Scientist: The target is an immunity protein from a contact-dependent growth inhibition system in Pseudomonadota, and the binder is a nanobody, numbered sequentially along its chain.

Target: MQNLKEIYISNYKTFDYFVNAYFHQDWREEAKNSEAILELFLTSEDIENIRSLKKDVENIIENEDINQFFTKNVRYFDPKYDFLESGIWQGVSNEAWFKFVDNKLDIFLS

Starting binder: QVQLVESGGGLVQAEGSLRLSCLVSGDVFSSYPLGWYRQAPGKQREFVARIFRPGVTYYADSVRGRFTISKDNSKKTLYLQMGSLQPEDTAVYYCRLASYDSYWGQGTQVTVSS

Backbone model:
């Protein structure tokens, strides 16, 4: 019998859902990098959830210590070991990753 | 606590059909994506199908057009309708709740004879 061992709950419920459902323990079976995960979210969720994620990401960037927030709330993904499809591979900081997500959401929602 | 229990597996002839069910206990059925995976002997577990909260579905290329994932929120049950079955579909099929630590059922055996 399996128990929910940990649910990371922050003030940002859509970000919590995004991380928990899309960056779960086995997420690399489903996508090669975080950009692919974000594309899966954008194609699989309704527009109100996407707008809600955008709002949460903006508020996290504005109001949180990014490194402390990321370490506390994101367990199975580390941007240092991620890479972009654009043909330029580099690990990124947690802050750079949040800005990447924010920009991708801007483009999708514009 | 969360428990996933698969059923509906069995032996079927090629080109046949089966419907798998997965009963999900707990208050999380509607809160996370649900999916089916399978593992043939000696192979890595592979993705089969997923259904997301709004009802959007996603399939592995090997099963698209033959398998249909669905759910019944009132019965807290995830389904996989498998059609045009082939011997290479033989595997243990697992349902999964795609949350933080991932929760798996115990699996149900599907065997497709030629």
């Amino acid at each position: 019998m399996q128990n929910l061992k940990e649910i990371y709950i922050s003030n940002y419920k859509t970000f919590d859902y995004f991380v928990n459902a899309y960056f779960h323990q086995d997420w690399r079976e489903e996508a090669k990098n975080s950009e692919a995960i974000l594309e899966l979210f954008l194609t699989s969720e309704d527009i109100e959830n996407i707008r809600s994620l955008k709002k949460d990401v903006e508020n996290i960037i504005e109001n949180e210590d990014i490194n402390q927030f990321f370490t506390k709330n994101v367990r199975y993904f580390d941007p240092k070991y991620d890479f972009l499809e654009s043909g330029i591979w580099q690990g990124v900081s947690n802050e750079a990753w949040f800005k990447f997500v924010d920009n991708k959401l801007d483009i999708f929602l514009s | 606590q969360v428990q996933l229990v698969e059923s509906g597996g069995g032996l079927v002839q090629a080109e046949g059909s089966l419907r798998l069910s997965c009963l999900v206990s707990g208050d999380v059925f509607s809160s996370y994506p649900l999916g089916w995976y399978r593992q043939a002997p000696g192979k890595q577990r592979e993705f089969v199908a997923r259904i997301f909260r709004p009802g959007v579905t996603y399939y592995a290329d090997s099963v698209r057009g033959r398998f249909t994932i669905s759910k019944d929120n009132s019965k807290k049950t995830l389904y996989l309708q498998m059609g045009s079955l082939q011997p290479e579909d033989t595997a243990v099929y697992y349902c999964r709740l795609a949350s933080y630590d991932s929760y798996w059922g115990q699996g149900t055996q599907v065997t497709v004879s030629s």

Where is the site?

Colleague: It spans the target's helical residues Y17, N20, A21, Y22, E29, E30 and S44, and loop residues including H24, D26, E45, D46 and R75. All structures and binding effects here are predicted, not measured. Each candidate makes substitutions in the baseline, the best binder so far.

Scientist: Would you rate Y58L in CDR2 with A98Y in CDR3 as positive, negative or null for affinity?

Colleague: Strongly positive, by prediction, so both enter the baseline. Y58 has no stable contact, whereas leucine rests against the target's E30. A98 only grazes the target's N20, A21 and H24; tyrosine covers A21 and H24 and hydrogen-bonds to E30. Better filling of this patch may explain the gain, though neither substitution is isolated.

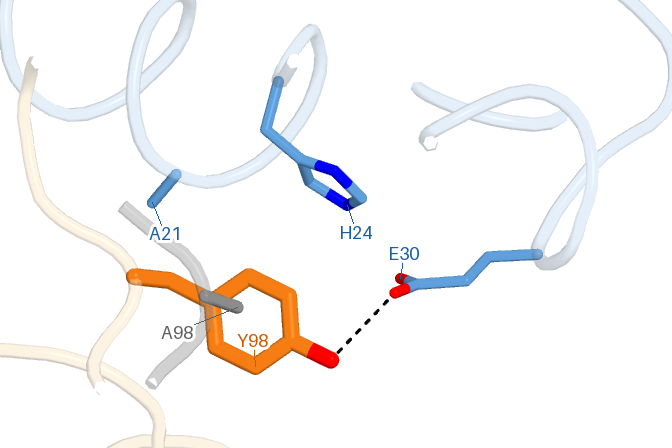
A98Y beside target A21, H24 and E30, with the old side chain gray, the new one orange and target residues blue. Here and below, any dashes link polar atoms that lie close in one sampled model; the text follows the consensus of the predictions, so the two can differ.

Scientist: Which binds more tightly, the baseline or a candidate with Y32H in CDR1?

Colleague: The baseline, in the model. Tyrosine lies against the target's Y17, while histidine touches I7 instead. Losing that aromatic pairing probably accounts for the drop.

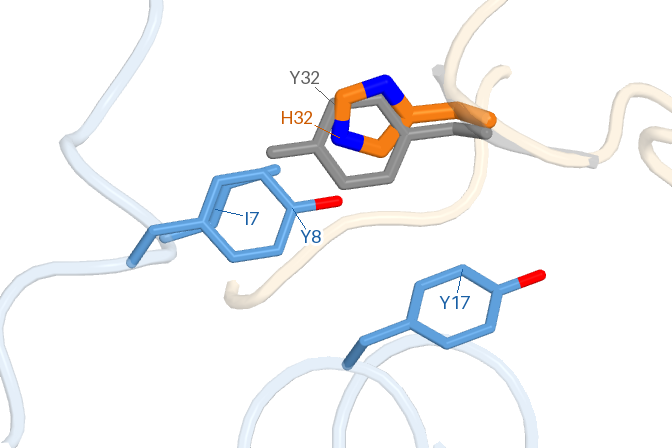
Y32H with target I7, Y8 and Y17.

Scientist: What is Y103I, in CDR3, likely to do to binding?

Colleague: Likely nothing, so Y103 stays. Tyrosine touches the target's Q2, N3 and L4 and hydrogen-bonds to the backbone of N3 and K5. Isoleucine makes no lasting contact, and hydrogen bonds from binder Y37, R96 and W104 also disappear. The target's N-terminus may contribute little.

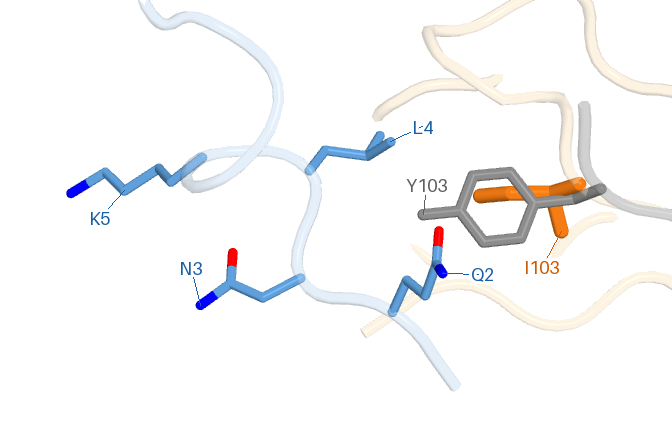
Y103I with target Q2, N3, L4 and K5.

Scientist: If we swap in R53F, in CDR2, does the binder hold on any differently?

Colleague: Yes, it is predicted to lose much of its hold. Arginine lies along the target's Y17, hydrogen-bonds to it and forms a salt bridge with E45. Phenylalanine merely brushes Y17 and N49, and binder P54 loses the target's S44. An uncharged ring seems a poor partner for E45.

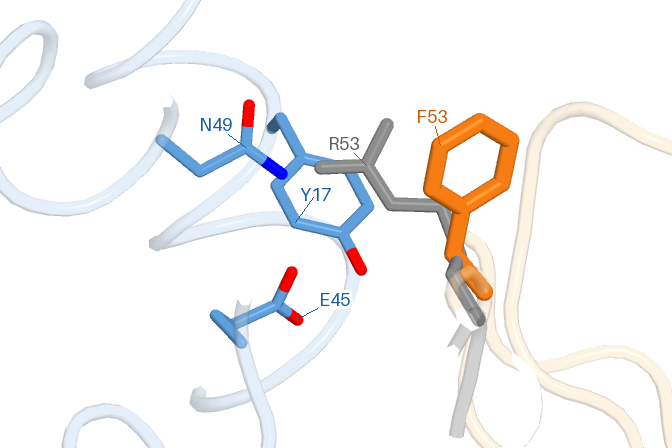
R53F with target Y17, E45 and N49.

Scientist: How would a binder carrying Y100K, in CDR3, fare?

Colleague: Likely better than the baseline, and the lysine is carried forward. Tyrosine touches the target's Y8, N20 and R75; lysine keeps only N20, and some contacts with the target's N-terminus go too. The contacts don't explain the gain, though positive charge may suit this acid-rich target.

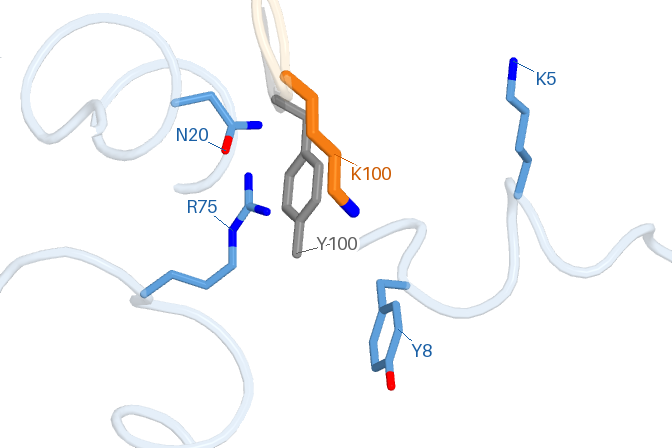
Y100K with target K5, Y8, N20 and R75.

Scientist: True or false: K100Q strengthens binding.

Colleague: False; predicted binding gets far weaker. Beyond lysine's contact with the target's N20, glutamine reaches V19 and Y76 and makes hydrogen bonds involving backbone at N20, Q25, N73 and R75. However, the binder's framework residues Y37 and F47 lose contacts with the target's D26 and E29. That loss, or the missing charge, may outweigh the local additions.

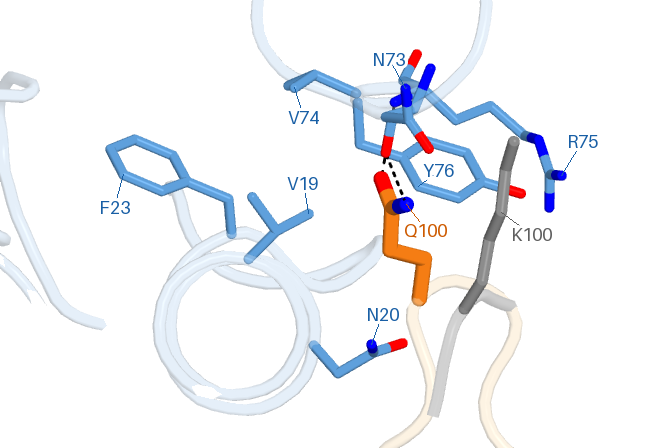
K100Q, with the old binder laid onto the new pose, near target V19, N20, F23 and N73 through Y76.

Scientist: How do you rate L58D together with D101S, in CDR3?

Colleague: Most likely negative for affinity. L58's contacts with the target's E30 and L40 vanish, as does D101's salt bridge to R75, and neither replacement finds a stable partner. Binder F52 gains the target's L40, but Y37 and F47 again lose contacts. Aspartate near E30 could be repelled, yet either substitution might be responsible.

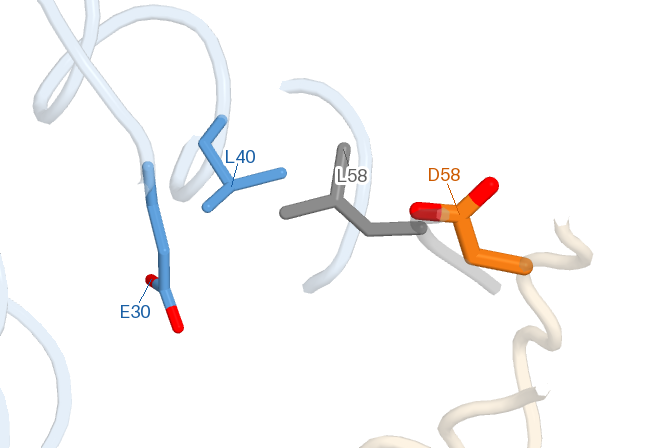
L58D with target E30 and L40.

Scientist: Which binds more tightly, the baseline or S31H in CDR1 plus V56T in CDR2?

Colleague: Neither; they look equivalent in the model, and the baseline stands. At 31, serine and histidine both just skim the target's Y17. At 56, threonine is shaped much like valine and keeps its contact with the target's S44.

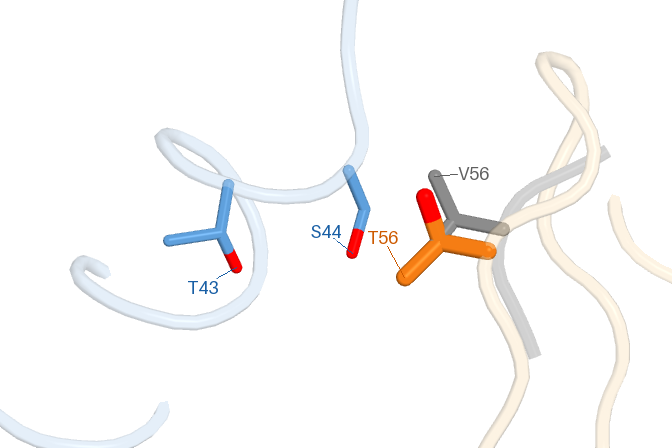
V56T with target T43 and S44.

Scientist: What should V56N do to binding?

Colleague: Probably nothing, so valine remains. Asparagine keeps the contact with the target's S44 and adds a hydrogen bond to it, while binder L58 loses the target's L40. The new bond may only replace one made with water.

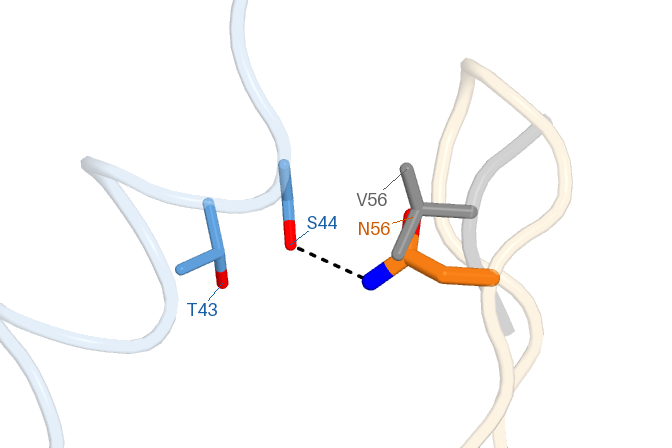
V56N with target T43 and S44.

Scientist: Does R50F, in CDR2, change the binder's hold?

Colleague: Yes, the predicted hold is far weaker. Arginine hydrogen-bonds to the target's H24 and A21 backbone and forms a salt bridge with E30. Phenylalanine's ring can supply none of these. Its placement is too uncertain to describe new contacts, but the loss suggests arginine is an anchor.

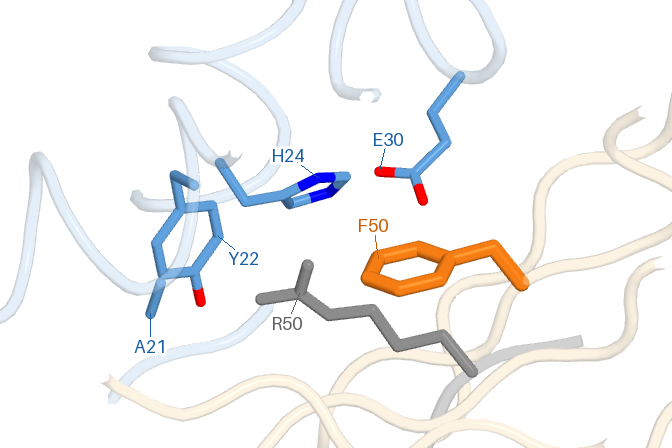
R50F with target A21, Y22, H24 and E30.

Scientist: How would the binder fare with S31N?

Colleague: Likely on par with the baseline, which keeps serine. Both side chains only graze the target's Y17, so there seems little to gain or lose.

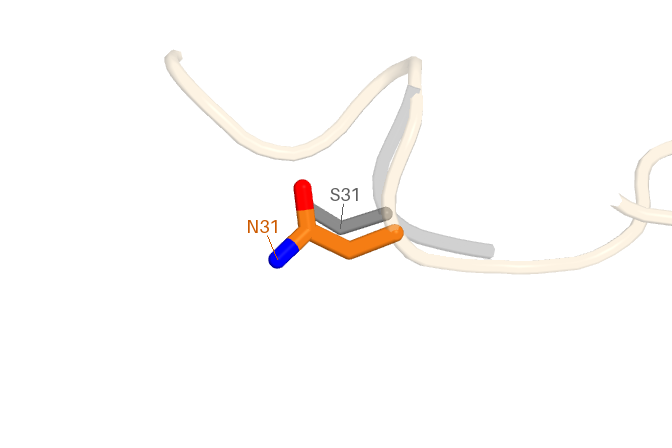
S31N, with no target residue close enough to be drawn.

Scientist: True or false: P54L, in CDR2, strengthens binding.

Colleague: True, predicted binding improves, and L54 joins the baseline. Proline touches the target's S44 and E45; leucine reaches E45 and D46. It may fit better against the carbon portions of those acidic residues, or removing proline may let the binder's loop relax.

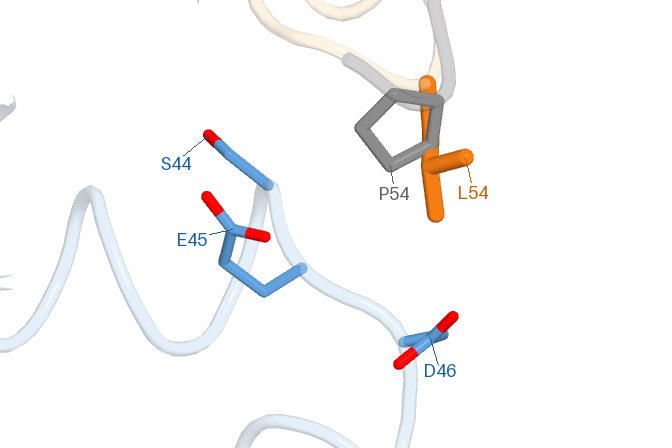
P54L with target S44, E45 and D46.

Scientist: Is F52Y, in CDR2, positive, negative or null for affinity?

Colleague: Most likely strongly negative. Both rings sit against the target's Y22 and S44, although binder Y98 no longer nestles against the target's E30. The local contacts don't explain so large a drop; perhaps the added hydroxyl is crowded or buried without a partner.

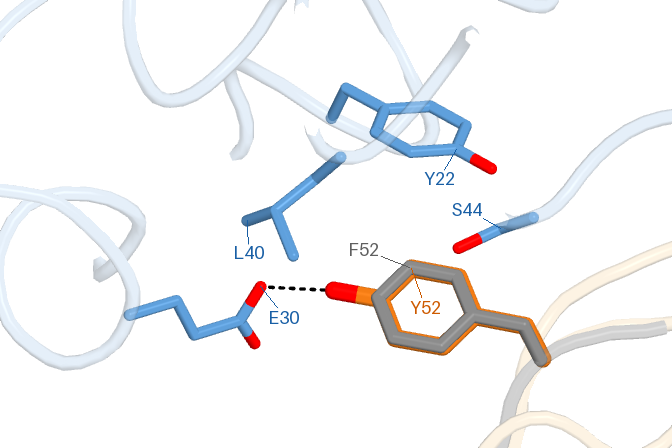
F52Y with target Y22, E30, L40 and S44.

Scientist: Compare F52L plus K100Y with the baseline: which binds more tightly?

Colleague: The baseline, by a wide predicted margin. Leucine keeps the target's Y22 and S44 and adds L40, while tyrosine regains Y8 and R75 alongside N20. Binder R96 loses its hydrogen bond to the target's H24, and Y98 again loses its snug fit against E30. Undoing Y100K plausibly contributes, so leucine's share is unclear.

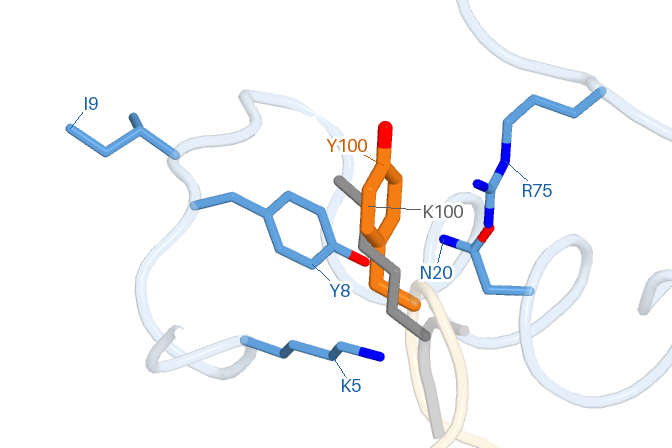
K100Y with target K5, Y8, I9, N20 and R75.

Scientist: What is R53K likely to do?

Colleague: Likely nothing to binding, so arginine stays. Lysine drops the hydrogen bond to the target's Y17 but still lies against it and keeps the salt bridge with E45. Together with R53F, this suggests the charge matters more than that hydrogen bond.

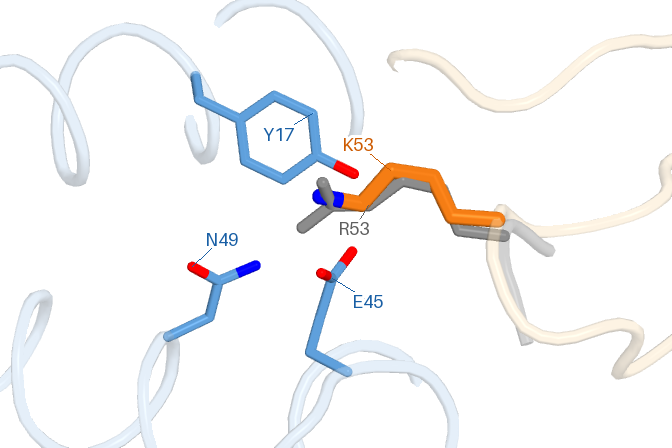
R53K with target Y17, E45 and N49.

Scientist: With L54 now in place, does S31N change the hold?

Colleague: Not really; the prediction matches the baseline, and serine is retained. Asparagine, like serine, still makes only glancing contact with the target's Y17.

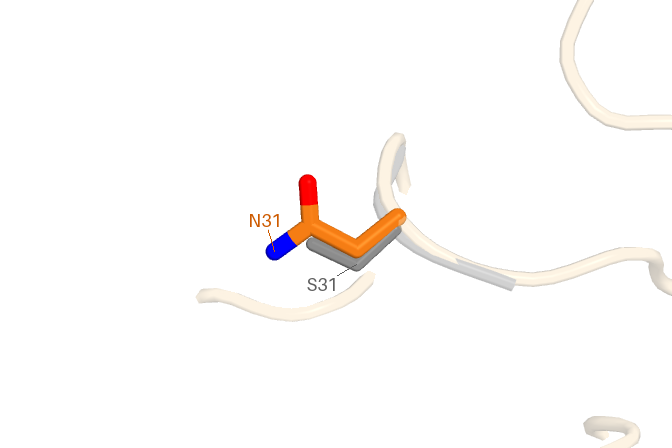
S31N in the L54 binder, with no target residue near enough to be drawn.

Scientist: Were the binder to carry K100R, how would it fare?

Colleague: Likely level with the baseline, so lysine stays. Arginine keeps the contact with the target's N20 and gains a backbone hydrogen bond to R75, but also sits near R75's like charge. Those effects may cancel. Both basic residues doing well supports a preference for positive charge here.

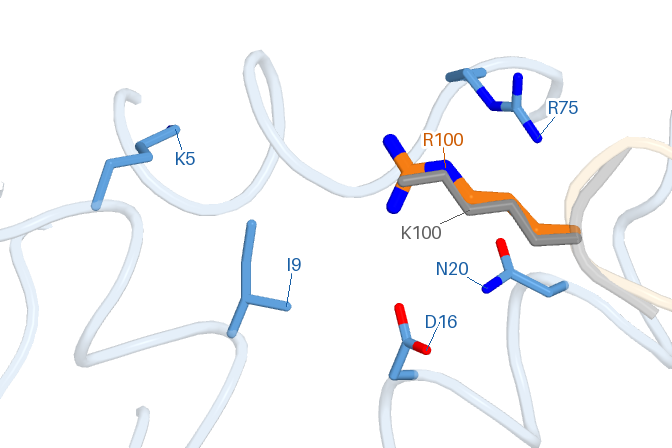
K100R with target K5, I9, D16, N20 and R75.

Scientist: True or false: Y98M strengthens binding.

Colleague: False; binding is predicted to weaken sharply. Tyrosine contacts the target's A21, H24 and E30 and hydrogen-bonds to E30, whereas methionine retains only H24. The broad ring and its hydroxyl appear well matched to this patch.

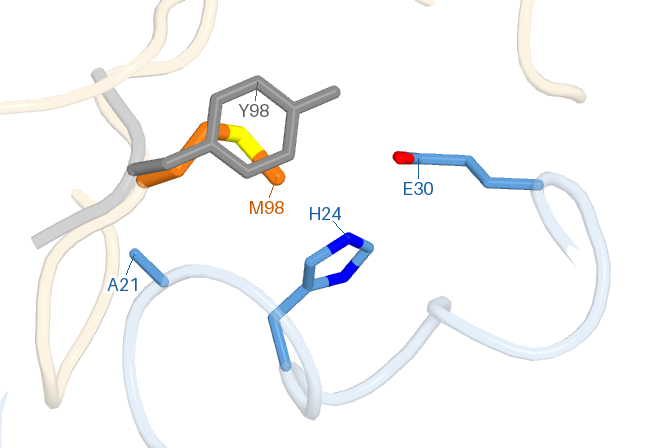
Y98M with target A21, H24 and E30.

Scientist: Which design comes out best overall?

Colleague: The one carrying P54L, Y58L, A98Y and Y100K. It is predicted to bind far better than the start, with a confidently modelled interface.

Final binder: QVQLVESGGGLVQAEGSLRLSCLVSGDVFSSYPLGWYRQAPGKQREFVARIFRLGVTLYADSVRGRFTISKDNSKKTLYLQMGSLQPEDTAVYYCRLYSKDSYWGQGTQVTVSS

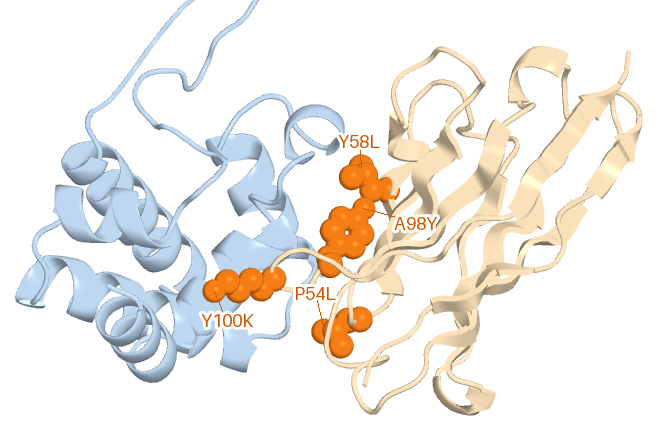
The whole final complex, with the target pale blue, the binder pale orange and side chains that differ from the start as orange spheres.

Scientist: What does this target want from a binder?

Colleague: The predictions favor positive charges facing its acids: binder R50 at E30, and arginine or lysine at 53 for E45. They also favor lysine or arginine at 100, beside the target's N20. Among aromatics, they prefer binder Y98 across the target's A21, H24 and E30, F52 against Y22, and Y32 against Y17. Leucine is favored over proline at 54. Binder L58 and D101 look worth keeping, though neither is changed alone, while positions 31, 56 and 103 tolerate the substitutions tried.

The predictions argue against phenylalanine at 50 or 53, tyrosine at 52, histidine at 32, methionine at 98, and glutamine or tyrosine at 100. On this surface, they appear to reward matched charge and shape more than extra contacts.